Tuning an antibody Fv against a Streptomyces pyridoxamine 5'-phosphate oxidase

The target was pyridoxamine 5'-phosphate oxidase from Streptomyces. The site comprised a short helix bearing an arginine and a tryptophan, together with neighboring loops and strands. All structures and binding outcomes described here were computed, not measured.

Target sequence: MSRATAELPAATRAFLTSPRTAAFTTLRPDGTPHVTPVRFSFDADTGLVRVTTRAGARKAWNVVAGGSAARVALCQADGFRWVTLEGRAAVTDDPARLAEAVRRYTNRYRAAPPAPPDLVVIEIAVDRVLSLNL

Starting Fv: VH: QVQLVESGGVVVQPGGSLRLSCAASGFTISKYTAHWVRQAPGKGLEWVSLIEADLGFKHYSDSVKGRFTISRDNSKNSLYLQMNSLRTEDTALYYCAKSLVAEGMSFEMDAWGQGTLVTVSS VL: QSVLTQPPSASGTPGQRVTISCSGSSANSYPPGVNWYQHLPGTAPKLLIYSNYKRPSGVPDRFSGSKSGTSASLAISGLQSEDEADYYCAALGDGLIFVFGGGTKLTVL

A model of the two together, with the target as the first chain:
């Protein structure tokens, strides 16, 4: 269980259960930001965020390029209410971890994610949470 | 038909400079990750450099960083390697190669040229 | 820079199964995974396996790849005389440093 997420207020956890997209930020090799909307899952018990994508996607590549120090941010907003989850990220194509990401996505969005042949999951160990107006 | 043809390999003295070219045909070079790989006499393959698809971010092995520059000219559908401050250990057959898939980032080297020989000796 | 270690040689007889190992630092732990190349000197290298286990079109299914932790393997079943070649693993290290193993010379008896 991540210490940053073990003490999340009930309102924060409830907000993160809404099946909305979020803005996901990674850094390009030159340090400039790359931001796209993503679907995600958040496991409050482990503090893990999961984002499925293609292995060749810019966001996946940006995480790989940053290595063990790759930091990312994910912001879910609904009007003036928002939560940002920050942490270190890694990419995996391990079959068991992919299956878990697909299961959590399906539970959250009530539909399976796209499953291209090069499917990977970005796993984010959340260590900082920011929020407002919850 | 996908093809890559390297050129520019010659004998050059230590400390010299040399520019290698790789002409691509049958595909658009900028849509793929492109690489330089070398093989010194009696040695295995050594990765030298890559340039990313589209935006063209560049990456180098530690053995060449600061001395070599990879570049691409999309109008000529060509890849280049500018080699400065050459050393005898840079003597090798230099290959260019491209990734298998066009979209995004990939590292598998699907198509290769036949190589161009660079010899660094006094 | 990451190092990938392969045995310098391997051998087998026609019809046998041969495995070639590739072990290394954390490079084998990161996508996009381990690639395998077949290289006959005097020719261009050929991609056999990418993403640990995927075969490009035209590569026979008797070539297979696997990965466990920081170790990867190429398996060649039904060994044939034309499989005699040098074999290289390759992976991505930290900071987008692509690394080849030292290569394995496979002899078919």
């Amino acid at each position: 269980m991540s210490r940053a997420t073990a003490e999340l207020p009930a309102a924060t956890r409830a907000f993160l259960t809404s099946p909305r997209t979020a803005a996901f930020t990674t850094l390009r090799p030159d340090g400039t930001p790359h931001v796209t909307p993503v679907r995600f899952s958040f496991d409050a018990d482990t503090g893990l965020v999961r984002v499925t994508t293609r292995a060749g996607a810019r966001k996946a590549w940006n995480v790989v390029a940053g290595g063990s120090a790759a930091r990312v941010a994910l912001c879910q907003a609904d009007g003036f209410r928002w939560v940002t989850l920050e942490g270190r990220a890694a990419v995996t194509d391990d079959p068991a971890r992919l299956a878990e990401a697909v299961r959590r996505y399906t539970n959250r969005y009530r539909a399976a994610p796209p499953a291209p042949p090069d499917l990977v999951v970005i796993e984010i160990a959340v260590d900082r949470v920011l929020s407002l107006n919850l | 038909q996908v093809q890559l043809v390297e050129s520019g390999g010659v004998v050059v003295q230590p400390g010299g400079s040399l520019r290698l070219s790789c002409a691509a045909s049958g595909f658009t070079i900028s849509k793929y990750t492109a690489h330089w790989v070398r093989q010194a006499p009696g040695k295995g393959l050594e990765w030298v450099s890559l340039i990313e698809a589209d935006l063209g971010f560049k990456h180098y092995s530690d053995s060449v960083k600061g001395r070599f520059t990879i570049s691409r000219d999309n109008s000529k559908n060509s890849l280049y390697l500018q080699m400065n401050s050459l050393r005898t250990e840079d003597t090798a057959l230099y290959y260019c190669a491209k990734s298998l898939v066009a979209e995004g980032m990939s590292f598998e080297m699907d198509a290769w040229g036949q190589g161009t020989l660079v010899t660094v000796s006094s | 820079q990451s190092v990938l270690t392969q045995p310098p040689s391997a051998s087998g007889t026609p019809g046998q199964r041969v495995t070639i190992s590739c072990s290394g630092s954390s490079a084998n732990s990161y996508p996009p995974g381990v690639n395998w190349y077949q290289h006959l000197p005097g020719t261009a290298p050929k991609l056999l396996i990418y993403s640990n286990y995927k075969r490009p079109s035209g590569v026979p299914d008797r070539f297979s790849g696997s990965k466990s932790g920081t170790s990867a393997s190429l398996a060649i079943s039904g060994l044939q005389s034309e499989d005699e070649a040098d074999y290289y693993c390759a992976a991505l290290g930290d900071g987008l440093i692509f690394v080849f193993g030292g290569g394995t010379k496979l002899t078919v008896l």

Binder residues carry H: for the heavy chain or L: for the light chain, and target residues have no prefix. Numbering runs sequentially along each chain and follows no antibody scheme.

In the starting model, H:E52 formed a salt bridge with R58 and a hydrogen bond to W61, while H:M105, H:F107, L:L92 and L:L96 gathered around that tryptophan. H:F57 and H:H59 lay against the loop containing P29. Elsewhere, L:P31 rested on V91 and T92, and L:K54 reached the backbone of P117.

1. H:E52P + H:F57L, both in CDR-H2, was computed to be strongly unfavorable against the starting design. The glutamate had bonded to R58 and W61, and the phenylalanine had covered R28, P29 and D30. The mutant could not be placed reliably on the target, so its contacts were unknown. Loss of the charge pair, strain from proline or the missing ring could each have contributed.

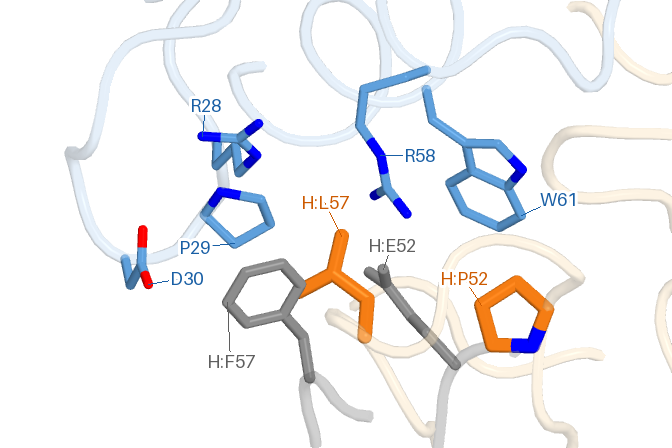
H:E52P + H:F57L near R28, P29, D30, R58 and W61, with old side chains gray, new ones orange and target residues blue. Each close-up shows one of several predicted models, with close polar atoms joined by dashes; some don't hold up in repeat predictions, and the text doesn't count them.

2. With H:F57Y + L:K54N, the computed effect was roughly neutral, and the starting design stayed. Tyrosine kept the ring's loop contacts, touched R58 and added a hydrogen bond to D30. In CDR-L2, the shorter asparagine lost the lysine's bond to the P117 backbone. A gain and a loss may have canceled, or neither may have mattered much.

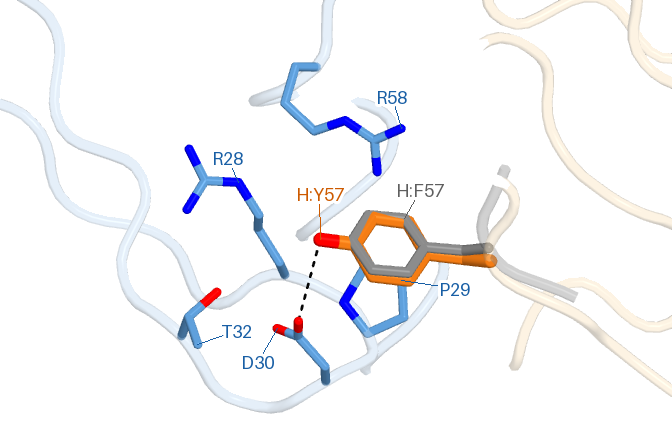
H:F57Y beside R28, P29, D30 and R58.

3. H:M105S, in CDR-H3, was computed to be unfavorable. Methionine had lain against W61 while its backbone hydrogen-bonded to that of G56, whereas the serine mutant gave no dependable binding arrangement. Serine can make the same backbone bond in principle, which suggested that a long side chain helped seat this loop.

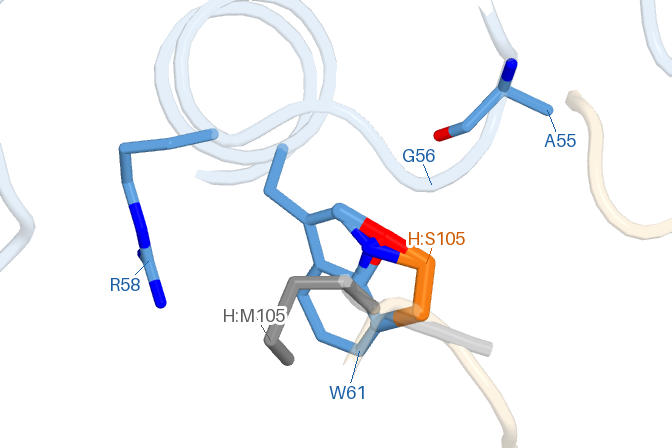
H:M105S with A55, G56, R58 and W61.

4. The CDR-L1 mutation L:P32I was computed to be strongly favorable, giving the best design so far. Proline had made no lasting target contact, but isoleucine settled against V91. Around it, framework residue L:K67 gained a salt bridge with D93, L:G95 a backbone bond with V64, and H:M105 a backbone hydrogen bond to W61. H:E52 lost its hydrogen bond to W61, and L:P31 left T92. Replacing a rigid proline with a larger hydrophobic residue probably let the light chain sit differently.

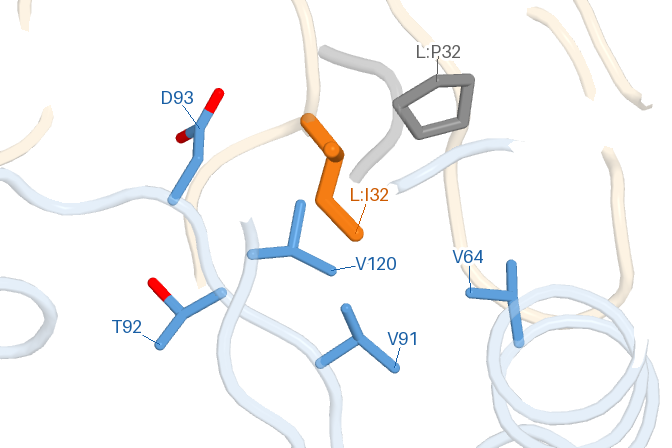
L:P32I among V64, V91, T92, D93 and V120.

5. H:M105R + L:P31G was computed to be favorable, and both mutations were carried forward. Arginine kept methionine's contacts with G56 and its packing on W61, though not the backbone bond to W61. It added a hydrogen bond to the G56 backbone and lay alongside R58 despite their like charges. Glycine formed a backbone bond with D93, which the proline had only grazed, perhaps because glycine is flexible and has the amide hydrogen that proline lacks. The credit could not be divided between the two.

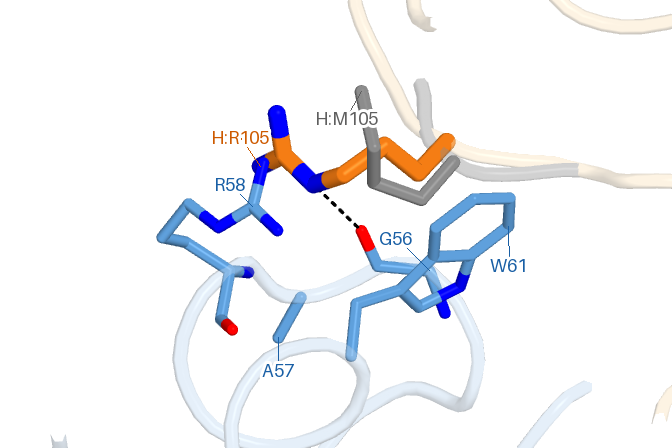
H:M105R next to G56, A57, R58 and W61.

6. For L:L92F in CDR-L3, the computed result was strongly unfavorable. Phenylalanine touched W61 just as leucine had, but H:R105 lost its backbone-to-backbone bond with G56. The larger ring may have crowded the space around the tryptophan and displaced CDR-H3.

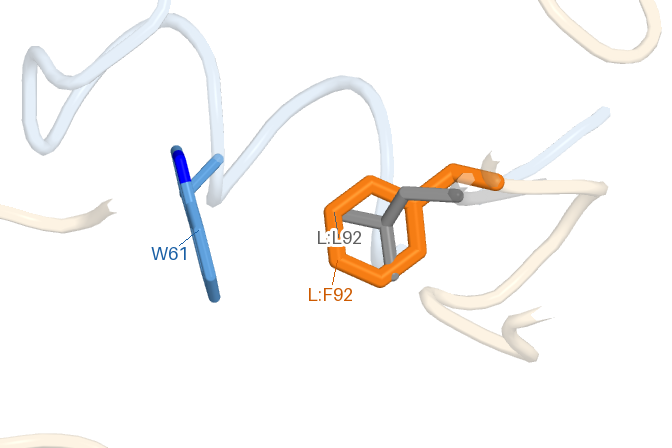
L:L92F and target residue W61.

7. L:L96A, in the same loop, was computed to be strongly unfavorable. Leucine had spanned W61, V64 and A65 along the helix, whereas alanine reached only W61 and A65. H:E52 regained its hydrogen bond to W61, but that apparently could not make up for poorer coverage of this hydrophobic surface.

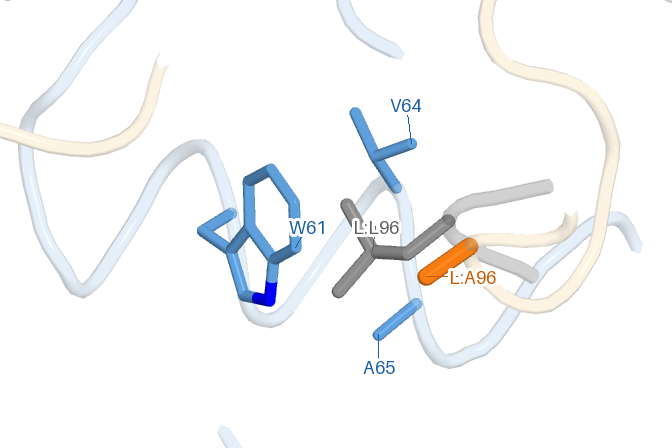
L:L96A against W61, V64 and A65.

8. Together, H:T33F + H:V101G were computed to be strongly unfavorable. In CDR-H1, phenylalanine pressed on W61 where threonine had only brushed it, and H:S106 also came against that ring. Neither valine nor glycine at H:101 held a target contact, yet H:R105 lost its packing and hydrogen bonds with G56. Either added bulk or a looser CDR-H3 could have pulled the arginine away.

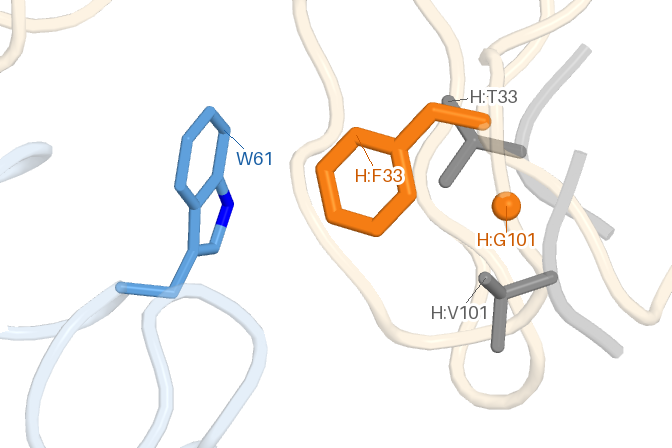
H:T33F + H:V101G shown with W61.

9. H:E52L + L:Y53M was computed to be strongly unfavorable. The glutamate had paired with R58 and leaned on W61, while the tyrosine had scarcely reached P117. No trustworthy pose emerged for the mutant. Removing the charge partner of R58 seemed the likelier cause and agreed with mutant 1, although H:E52 was never changed alone.

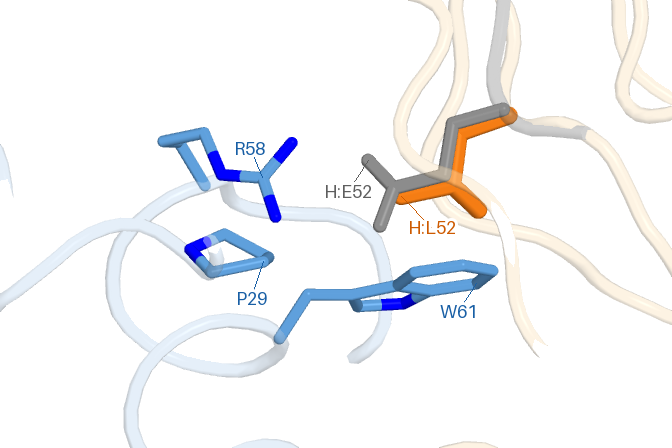
H:E52L laid onto the earlier design's pose, near P29, R58 and W61.

10. Compared with the best design so far, H:F57Y + L:Y30R was computed to be about neutral and was not kept. As in mutant 2, tyrosine preserved the ring contacts and hydrogen-bonded to D30. L:Y30 had only skimmed D93, and arginine found no stable partner there, although L:I32 gained contact with T92 and D93. Once again, a mutant with the extra bond to D30 showed no net predicted benefit.

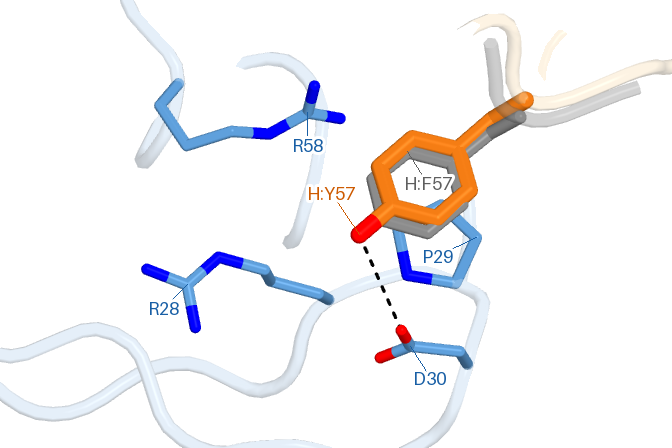
H:F57Y alongside R28, P29, D30 and R58.

11. The pair H:R105I + L:Y30G was computed to be unfavorable. Isoleucine still lay against G56, R58 and W61 but made neither of arginine's hydrogen bonds to G56. Glycine gave up only a marginal contact with D93. The missing bonds offered the simpler explanation, though a more flexible CDR-L1 could not be excluded.

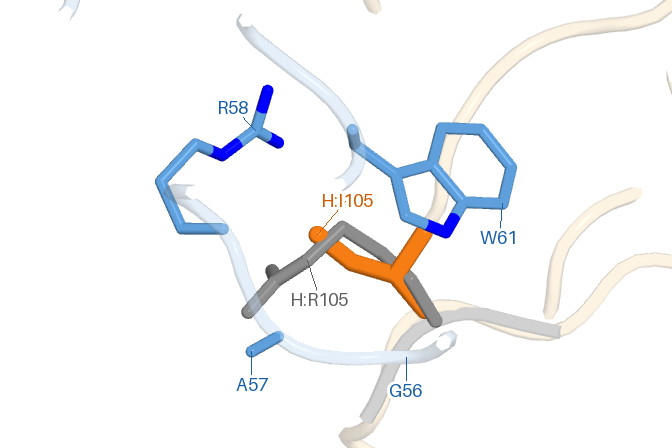
H:R105I with G56, A57, R58 and W61.

12. L:I32L + L:K54Y was computed to be favorable and became the best design so far. Isoleucine had touched V64 and V91, while leucine kept V64 and reached A55 and W61, joining the cluster around the tryptophan. Tyrosine traded the lysine's hydrogen bond to the P117 backbone for packing against that proline, a common partner for aromatic rings. L:K67 also added packing against D93.

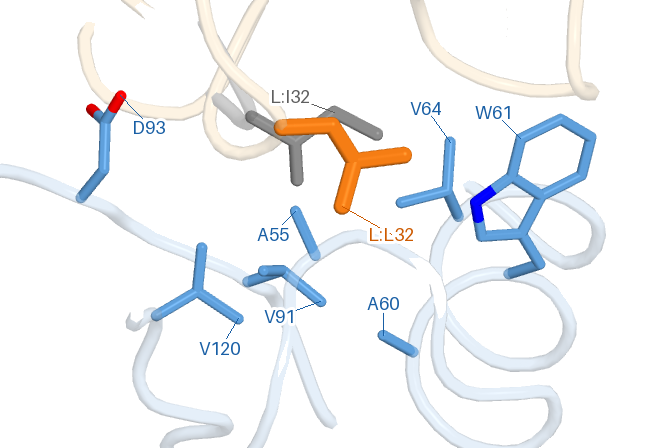
L:I32L among A55, A60, W61, V64, V91, D93 and V120.

13. For H:F107M + L:L32V, the outcome was computed to be unfavorable. Phenylalanine had rested on W61, but methionine made only glancing contact with it and A55. The shorter valine left A55, W61 and V64 for V91. L:G33 gained a backbone hydrogen bond to D93 and L:L92 reached V64, while H:R105 lost its backbone-to-backbone bond with G56. Both mutations reduced the cover on W61, so either could have been responsible.

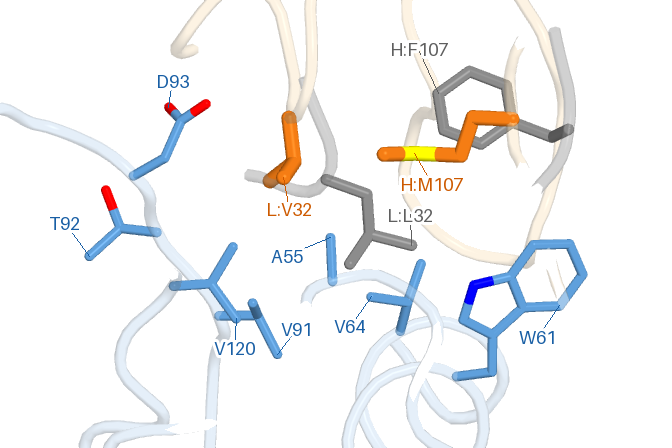
H:F107M + L:L32V near A55, W61, V64, V91 and D93.

14. On its own, the reversion L:L32I was computed to be strongly unfavorable. Isoleucine retained A55 and W61 but exchanged V64 for V91, and L:K67 no longer packed against D93. These modest shifts did not fully explain so large an effect. Since L:Y54 was still present, the result pointed to leucine as the source of the gain in mutant 12, possibly because a side chain branching farther from the backbone fitted better.

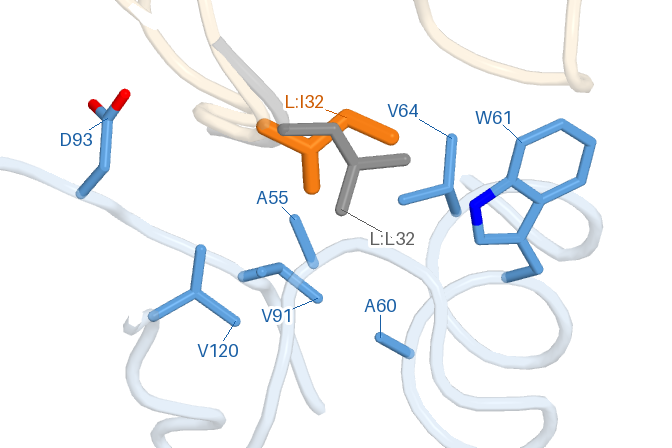
L:L32I surrounded by A55, A60, W61, V64, V91, D93 and V120.

The best design overall was mutant 12, which carried H:M105R + L:P31G + L:P32L + L:K54Y relative to the start. This combination was computed to be strongly favorable against the starting Fv, and its interface was predicted with confidence.

Final Fv: VH: QVQLVESGGVVVQPGGSLRLSCAASGFTISKYTAHWVRQAPGKGLEWVSLIEADLGFKHYSDSVKGRFTISRDNSKNSLYLQMNSLRTEDTALYYCAKSLVAEGRSFEMDAWGQGTLVTVSS VL: QSVLTQPPSASGTPGQRVTISCSGSSANSYGLGVNWYQHLPGTAPKLLIYSNYYRPSGVPDRFSGSKSGTSASLAISGLQSEDEADYYCAALGDGLIFVFGGGTKLTVL

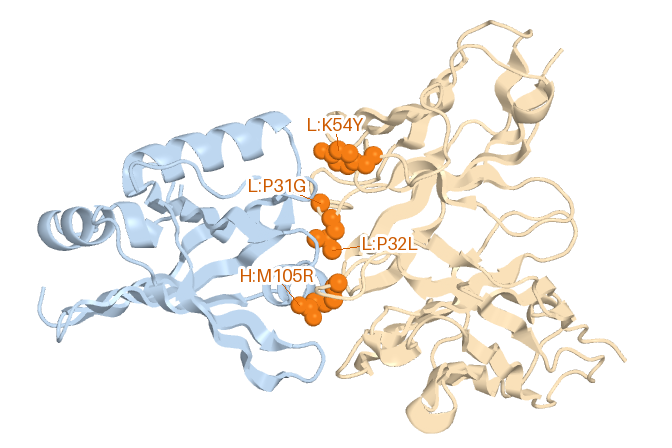
The whole final complex, with the target pale blue, the binder pale orange and side chains that differ from the start as orange spheres.

For this target, the predictions favored a closely fitted hydrophobic shell around W61 and the adjacent V64 and A65, built from leucines at L:32, L:92 and L:96 and phenylalanine at H:107. Shape mattered as much as hydrophobicity, most clearly in the preference for leucine over isoleucine at L:32. Around that shell, they favored glutamate at H:52 opposite R58 and a long side chain at H:105, with arginine both covering W61 and hydrogen-bonding to G56. Either phenylalanine or tyrosine at H:57 suited the P29 loop. The best model also engaged D93 through L:G31, L:N52 and L:K67, although their separate contributions were untested.

The predictions argued against shrinking L:L96 or the side chain at H:105, enlarging L:L92, and putting proline or a beta-branched residue in place of leucine at L:32. With less certainty, since these mutations came in pairs, they also argued against removing the acid at H:52 or adding bulk at H:33. Extra contacts elsewhere never brought a predicted gain when the backbone bond between H:105 and G56 was lost.